The binder covers a mostly helical face of a UBX domain-containing protein from Haemonchus placei, where hydrophobic side chains lie among charged ones and loops border the helices. The starting design is a 72-residue minibinder with four helices. Every structure and outcome here is a model's prediction rather than an experimental finding.

Target sequence: MCISRRGGLIFFICFFKEARKAKASGLPPPEASAPTQASSSPAPKTEYKEAMIQVRLPSGQAVRQSFGASEPLSAVRLWLEINHSDGTPFSLLMPFPRKLMTDEDYDKPLKELGLVPSANFVMTR

Starting binder: SEAEAFLARLSERDRRFFRVAARLLAAQPNPEEAFERLARRMEALARRRRRYRVYYYRFRFFRRFFRLLRAQ

Every swap is made in the binder. Each mutant is built from and compared with the current lead, which at first is the starting design.

Q: Tyr55 and Phe65, in the fourth helix, rest on the target's Arg77 and Phe12, respectively. How do Tyr55 to Val and Phe65 to Ala look for binding?

A: Unremarkable, with predicted binding about unchanged, so the lead stays. The binder shifts, Val55 meets the target's Tyr106, and Ala65 has no steady partner. Neither ring seems essential in this design.

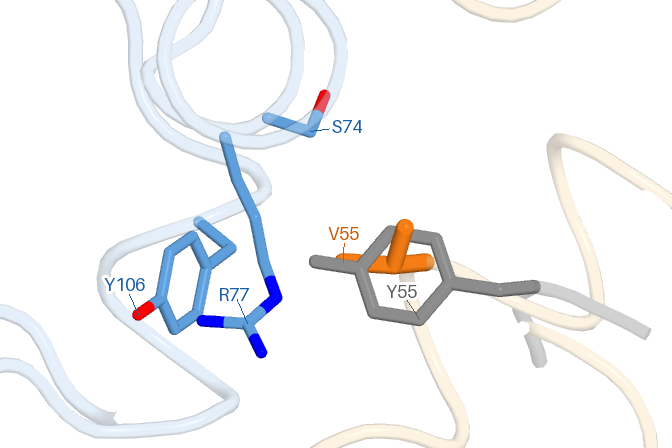
Tyr55 to Val near Ser74, Arg77 and Tyr106, with the old side chain gray, the new one orange and target residues blue. Each close-up shows one of several predicted models, with close polar atoms joined by dashes; the text counts only contacts that most of the models share.

Q: Leu45, in the third helix, lies against the target's Pro89. Judge the Leu45 to Arg mutant: does predicted binding drop?

A: No, it holds about steady, and the swap is not kept. In a shifted pose, Arg45 forms a salt bridge with the target's Glu81 and a hydrogen bond to the Gly87 backbone. Lost packing and repulsion from the target's nearby Arg77 may cancel those gains.

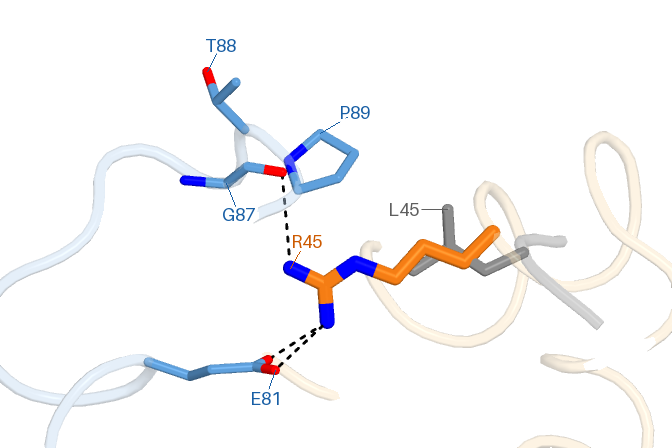
Leu45 to Arg, with the target's Glu81, Gly87, Thr88 and Pro89.

Q: Arg23, in the second helix, forms a salt bridge with the target's Glu71, while Phe65 touches its Phe12. Assume Arg23 to Tyr and Phe65 to Leu are introduced. Is binding predicted to drop?

A: Yes, it is predicted to drop, and no reliable placement emerges. Since Phe65 could be spared earlier, the lost charge pair is the likelier cause, though this mutant cannot separate the swaps.

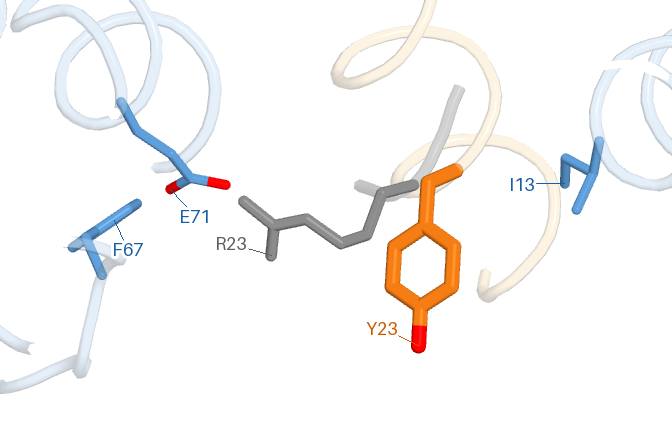
Arg23 to Tyr, laid onto the earlier pose beside the target's Ile13, Phe67 and Glu71.

Q: Leu38, in the third helix, nestles against the target's Glu81 and Ile82. How does Leu38 to Lys look for binding?

A: Poor; predicted binding deteriorates, and the binder's position becomes uncertain. A lysine might seem a good match for Glu81, but the site probably needs a nonpolar side chain to cover Ile82.

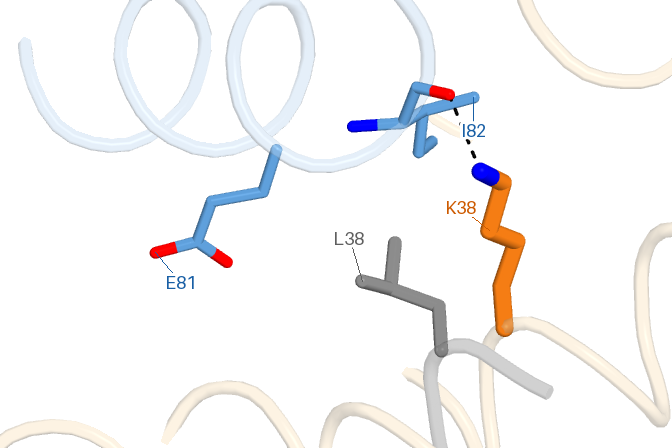
Leu38 to Lys, with the target's Glu81 and Ile82.

Q: Val20, in the second helix, sits on the target's Ala75. Judge the Val20 to Gln mutant: does predicted binding drop?

A: Yes, it drops, and the model cannot settle on a pose. Alanine offers a small nonpolar surface, which a compact valine probably suits better than a longer, polar glutamine.

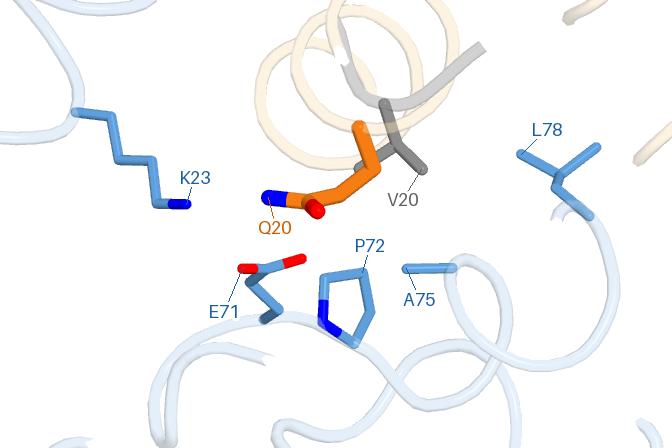
Val20 to Gln near the target's Glu71, Pro72, Ala75 and Leu78.

Q: In the same helix, Phe17 touches the target's Leu78 and Arg19 leans on its Phe16. Assume Phe17 to Arg and Arg19 to Gln are introduced. Is binding predicted to drop?

A: Yes, a drop is predicted, with no dependable pose. Putting a charge where a ring covered leucine is a plausible cause, but either swap could contribute.

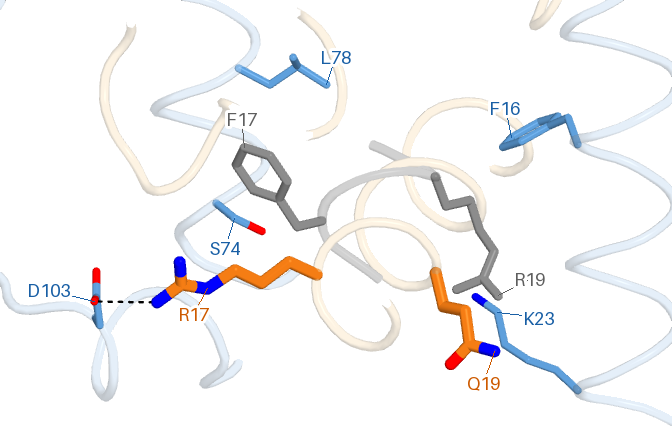
Phe17 to Arg and Arg19 to Gln, with the target's Phe16, Ser74 and Leu78.

Q: Back at Val20, the neighbor of the target's Ala75, how does Val20 to Arg look for binding?

A: Poor; predicted binding weakens, and the placement is unreliable. The target's Glu71 is nearby, yet a positive charge brings no rescue. Together with the glutamine result, this suggests that long polar side chains do not belong here.

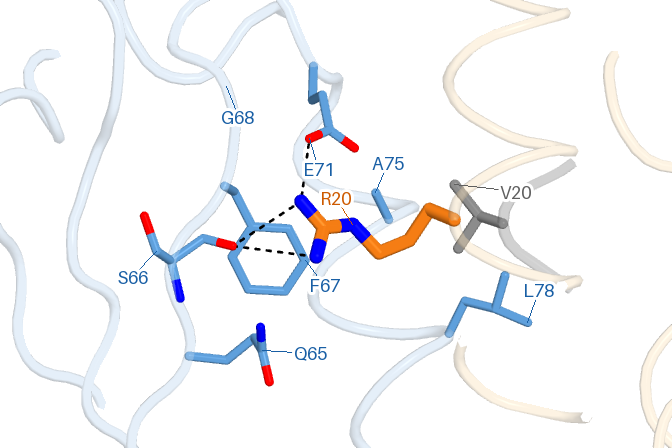
Val20 to Arg near the target's Phe67, Glu71, Ala75 and Leu78.

Q: Arg49, in a loop, has no steady target contact, Tyr55 lies on the target's Arg77, and Arg58 pairs with its Asp107. Judge the mutant with Arg49 to Ile, Tyr55 to Phe and Arg58 to Lys: does predicted binding drop?

A: No, it climbs, and all three swaps enter the current lead. Ile49 reaches the target's Pro89, Phe55 covers Ser74 as well as Arg77, and Lys58 keeps the salt bridge. Added nonpolar packing may explain the gain, but no single swap can be credited.

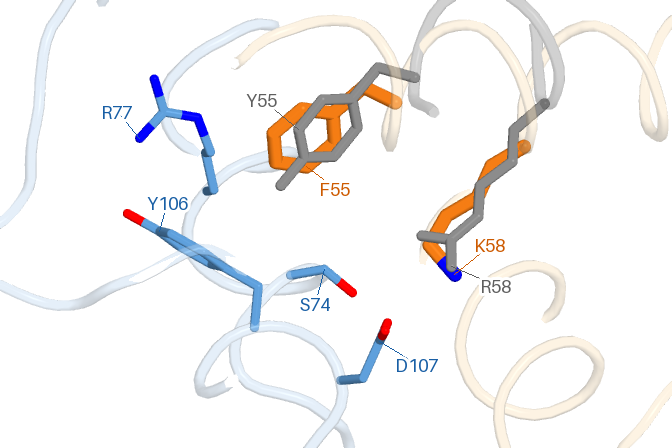
Tyr55 to Phe and Arg58 to Lys, with the target's Ser74, Arg77, Tyr106 and Asp107.

Q: Leu24, in the second helix, fits against the target's Leu78, Trp79 and Ile82, while Arg70, in the fourth, has no regular partner. Assume Leu24 to Asp and Arg70 to Phe are introduced. Is binding predicted to drop?

A: Yes, it is predicted to fall steeply, and no trustworthy pose remains. Burying a carboxylate among hydrophobic side chains is costly, which makes Asp24 the main suspect, though it is not tested alone.

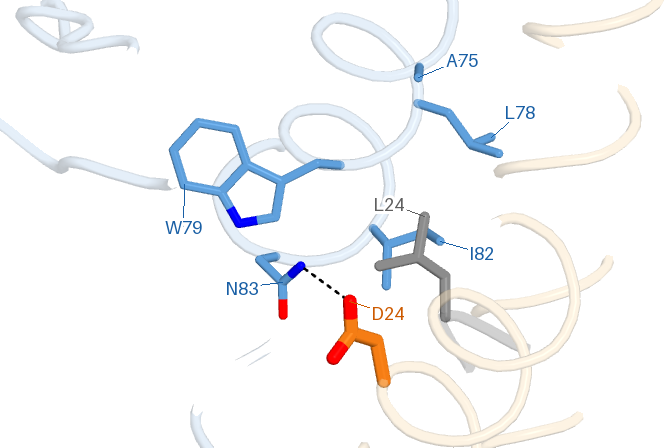
Leu24 to Asp, with the target's Leu78, Trp79 and Ile82.

Q: Leu7, in the first helix, touches the target's Phe15. How does Leu7 to Trp look for binding?

A: Unremarkable, with predicted binding about the same, so Leu7 stays. The tryptophan lies on the target's Phe16 instead, apparently trading one aromatic partner for another.

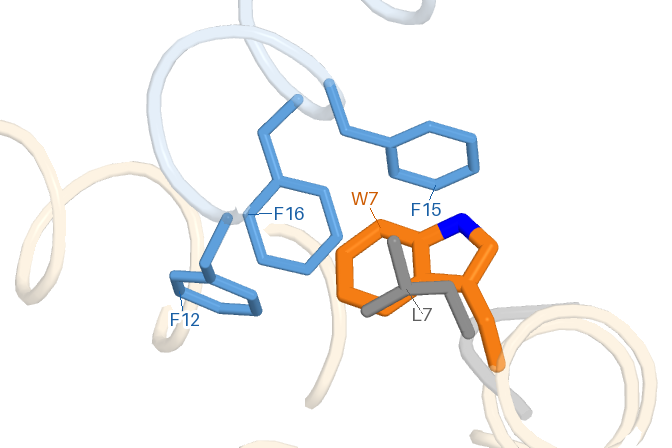
Leu7 to Trp, with the target's Phe12, Phe15 and Phe16.

Q: Arg51, in the fourth helix, only grazes the target's Ser91 and Asp103. Judge the Arg51 to Leu mutant: does predicted binding drop?

A: No, it climbs, making this the current lead. The pose adjusts, and Leu51 settles among the target's Arg77, Asp103 and Tyr106. Even charged residues have carbon-rich stretches, and leucine probably packs against these and the tyrosine ring without bringing another positive charge near Arg77.

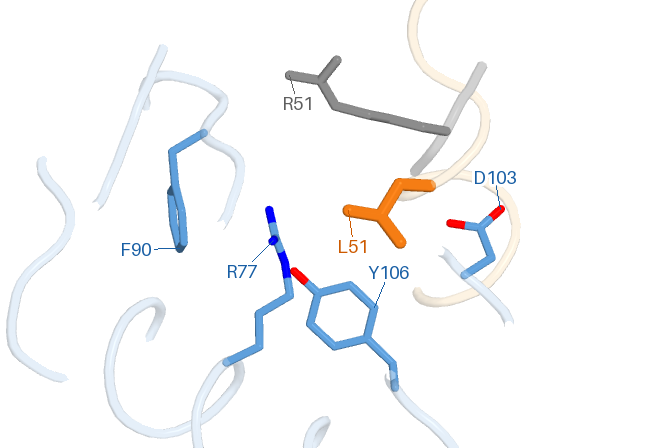
Arg51 to Leu, with the old binder laid onto the new pose beside the target's Arg77, Phe90, Asp103 and Tyr106.

Q: Ala27, in the second helix, makes no lasting contact with the target. Assume Ala27 to Tyr is introduced. Is binding predicted to drop?

A: Yes, it is predicted to drop, so Ala27 stays. Tyr27 reaches the target's Pro30 and the binder shifts. The contacts do not explain the loss, but an added contact is evidently no guarantee of a gain.

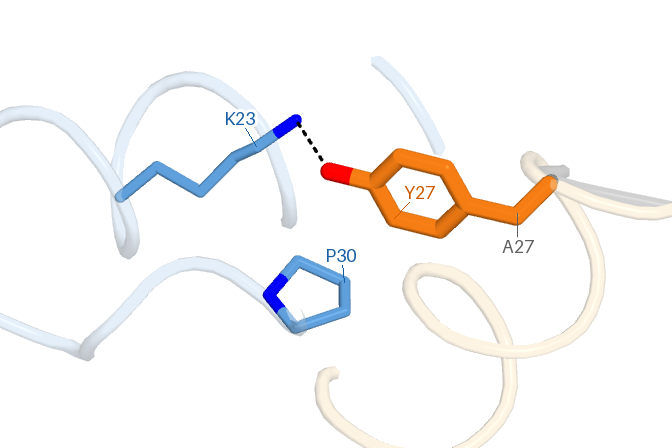
Ala27 to Tyr, with the old binder laid onto the new pose near the target's Lys23 and Pro30.

Q: Ala8, in the first helix, has no steady partner, while Phe55 now spans the target's Ser74, Arg77 and Tyr106. How do Ala8 to Ile and Phe55 to Ser look for binding?

A: Very poor; predicted binding deteriorates sharply, and the pose is uncertain. Valine was tolerated at position 55 in an earlier design, so the problem may be too little nonpolar bulk more than the missing ring. Ile8 could also contribute.

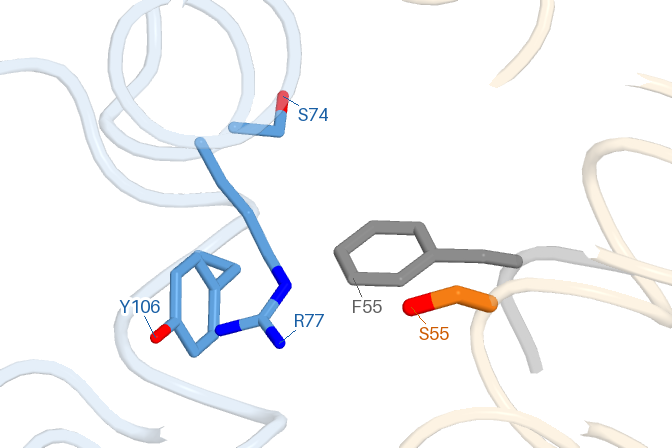
Phe55 to Ser, laid onto the earlier pose with the target's Ser74, Arg77 and Tyr106.

Q: Ala34, in the third helix, has no consistent hold on the target. Judge the Ala34 to Thr mutant: does predicted binding drop?

A: No, it climbs, and Thr34 joins the current lead. The threonine touches the target's Ile82, probably because its branched side chain bridges a gap that alanine leaves open.

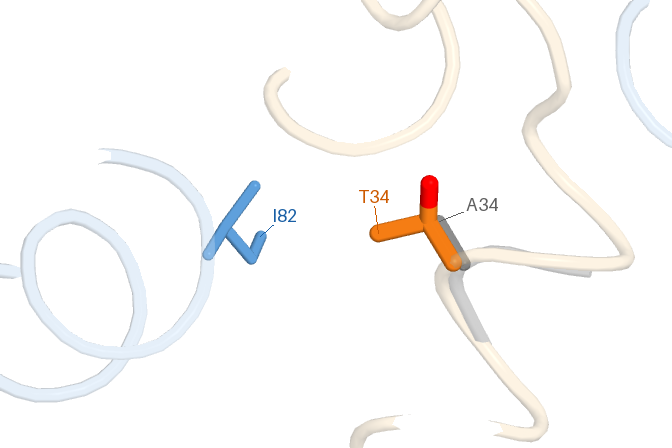
Ala34 to Thr, with the old binder laid onto the new pose beside the target's Ile82.

Q: Leu38 still rests on the target's Glu81 and Ile82. Assume Leu38 to Met is introduced. Is binding predicted to drop?

A: No, it is predicted to stay about level, and Leu38 is retained. Methionine keeps the same partners. Set beside the lysine result, this suggests that nonpolar character matters more here than exact shape.

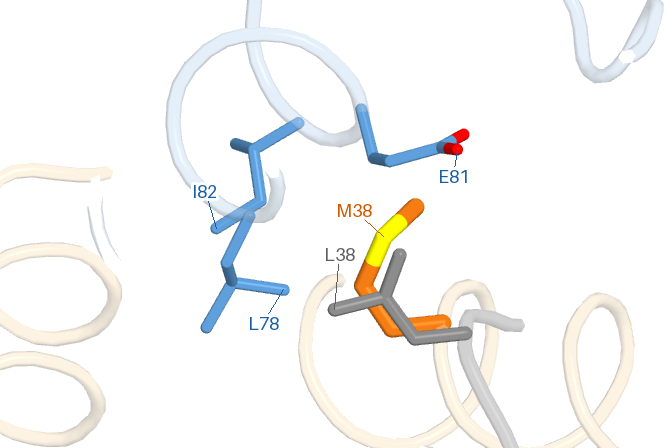
Leu38 to Met, with the target's Leu78, Glu81 and Ile82.

Q: Ala21, in the second helix, just brushes the target's Leu78. How does Ala21 to Glu look for binding?

A: Unremarkable, with predicted binding little changed, so the swap is left behind. Glu21 lies against Leu78, perhaps using its carbon stem while its charge stays exposed to water.

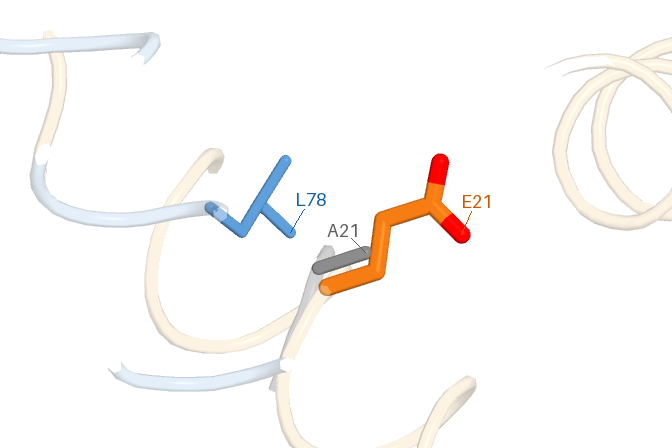
Ala21 to Glu, with the target's Leu78.

Q: Leu24 now contacts the target's Leu78 and Trp79, while Glu43, in the third helix, has no steady partner. Judge the mutant with Leu24 to Ile and Glu43 to Arg: does predicted binding drop?

A: No, it climbs substantially, and both swaps pass into the current lead. Ile24 sits on the target's Ala75 and Leu78, while Arg43 makes no regular contact. The pose shifts, and the binder's Arg16 now meets the target's Pro72 and Pro109 and hydrogen-bonds to the Asp107 backbone. This reseating may underlie the gain, but either swap could drive it.

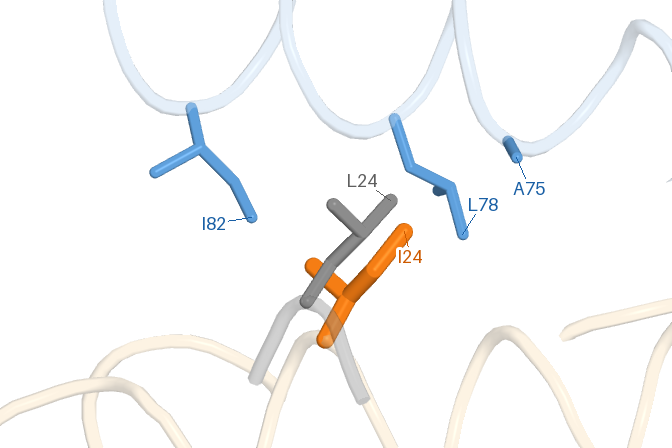
Leu24 to Ile, with the old binder laid onto the new pose beside the target's Ala75, Leu78 and Ile82.

Q: Ile49 touches the target's Pro89, and in the fourth helix Phe59 touches its Leu78 while Phe62 has no steady partner. Assume Ile49 to Ser, Phe59 to Val and Phe62 to Leu are introduced. Is binding predicted to drop?

A: Yes, a large drop is predicted. None of the new side chains holds a contact, the binder moves, and its Arg16 loses the partners it had gained. Shorter side chains probably fail to reach Pro89 and Leu78, though the effects cannot be separated.

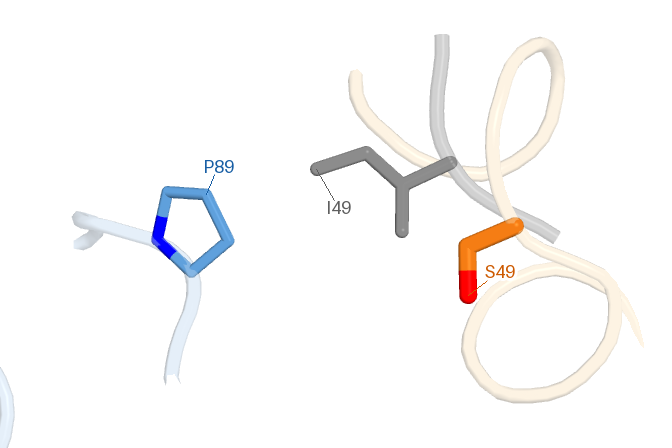
Ile49 to Ser, with the target's Pro89.

Q: Leu51 is tucked among the target's Arg77, Asp103 and Tyr106. How does Leu51 to Ser look for binding?

A: Very poor; predicted binding falls sharply. Ser51 only skims Asp103, and in the shifted pose the binder loses its Arg50 salt bridge to Asp103 and its Arg16 hydrogen bond to Asp107. Serine lacks arginine's charge yet still fares badly, suggesting that leucine's nonpolar bulk is what counts.

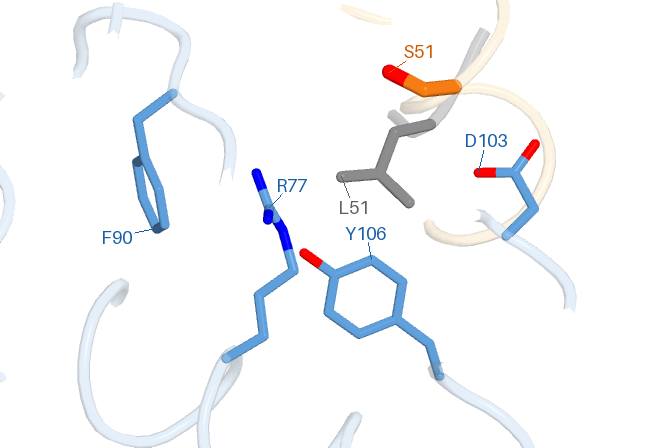
Leu51 to Ser, with the target's Arg77, Phe90, Asp103 and Tyr106.

The best design overall carries Leu24 to Ile, Ala34 to Thr, Glu43 to Arg, Arg49 to Ile, Arg51 to Leu, Tyr55 to Phe and Arg58 to Lys. It is predicted to bind far better than the start, with a confidently modelled interface.

Final binder: SEAEAFLARLSERDRRFFRVAARILAAQPNPEETFERLARRMRALARRIRLYRVFYYKFRFFRRFFRLLRAQ

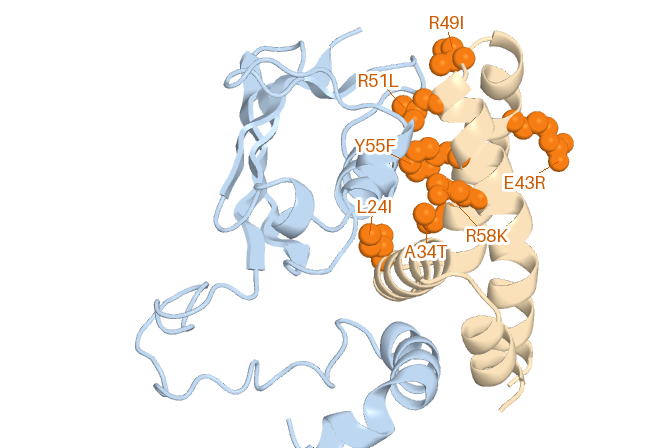
The final complex, with the target pale blue, the binder pale orange and side chains that differ from the start as orange spheres.

For this target, the predictions favor nonpolar cover along the helical surface from Ala75 to Ile82. That means compact hydrophobic side chains at binder positions 20 and 24, phenylalanine at 59, leucine or methionine at 38, and threonine at 34. They also favor leucine at 51 and phenylalanine at 55 against the target's Arg77 and Tyr106, and isoleucine at 49 against its Pro89, although the evidence for 24, 49, 55 and 59 comes from combined swaps.

Around this core, the favored design pairs the binder's Arg23, Arg41, Arg50 and Lys58 with the target's Glu71, Glu81, Asp103 and Asp107, respectively, and its Tyr52 hydrogen-bonds to the target's Arg77 and Glu81. The predictions argue against long polar side chains at 20, charge at 24 or 38, tyrosine at 27, and shrinking 51, or probably 49 and 55, to serine.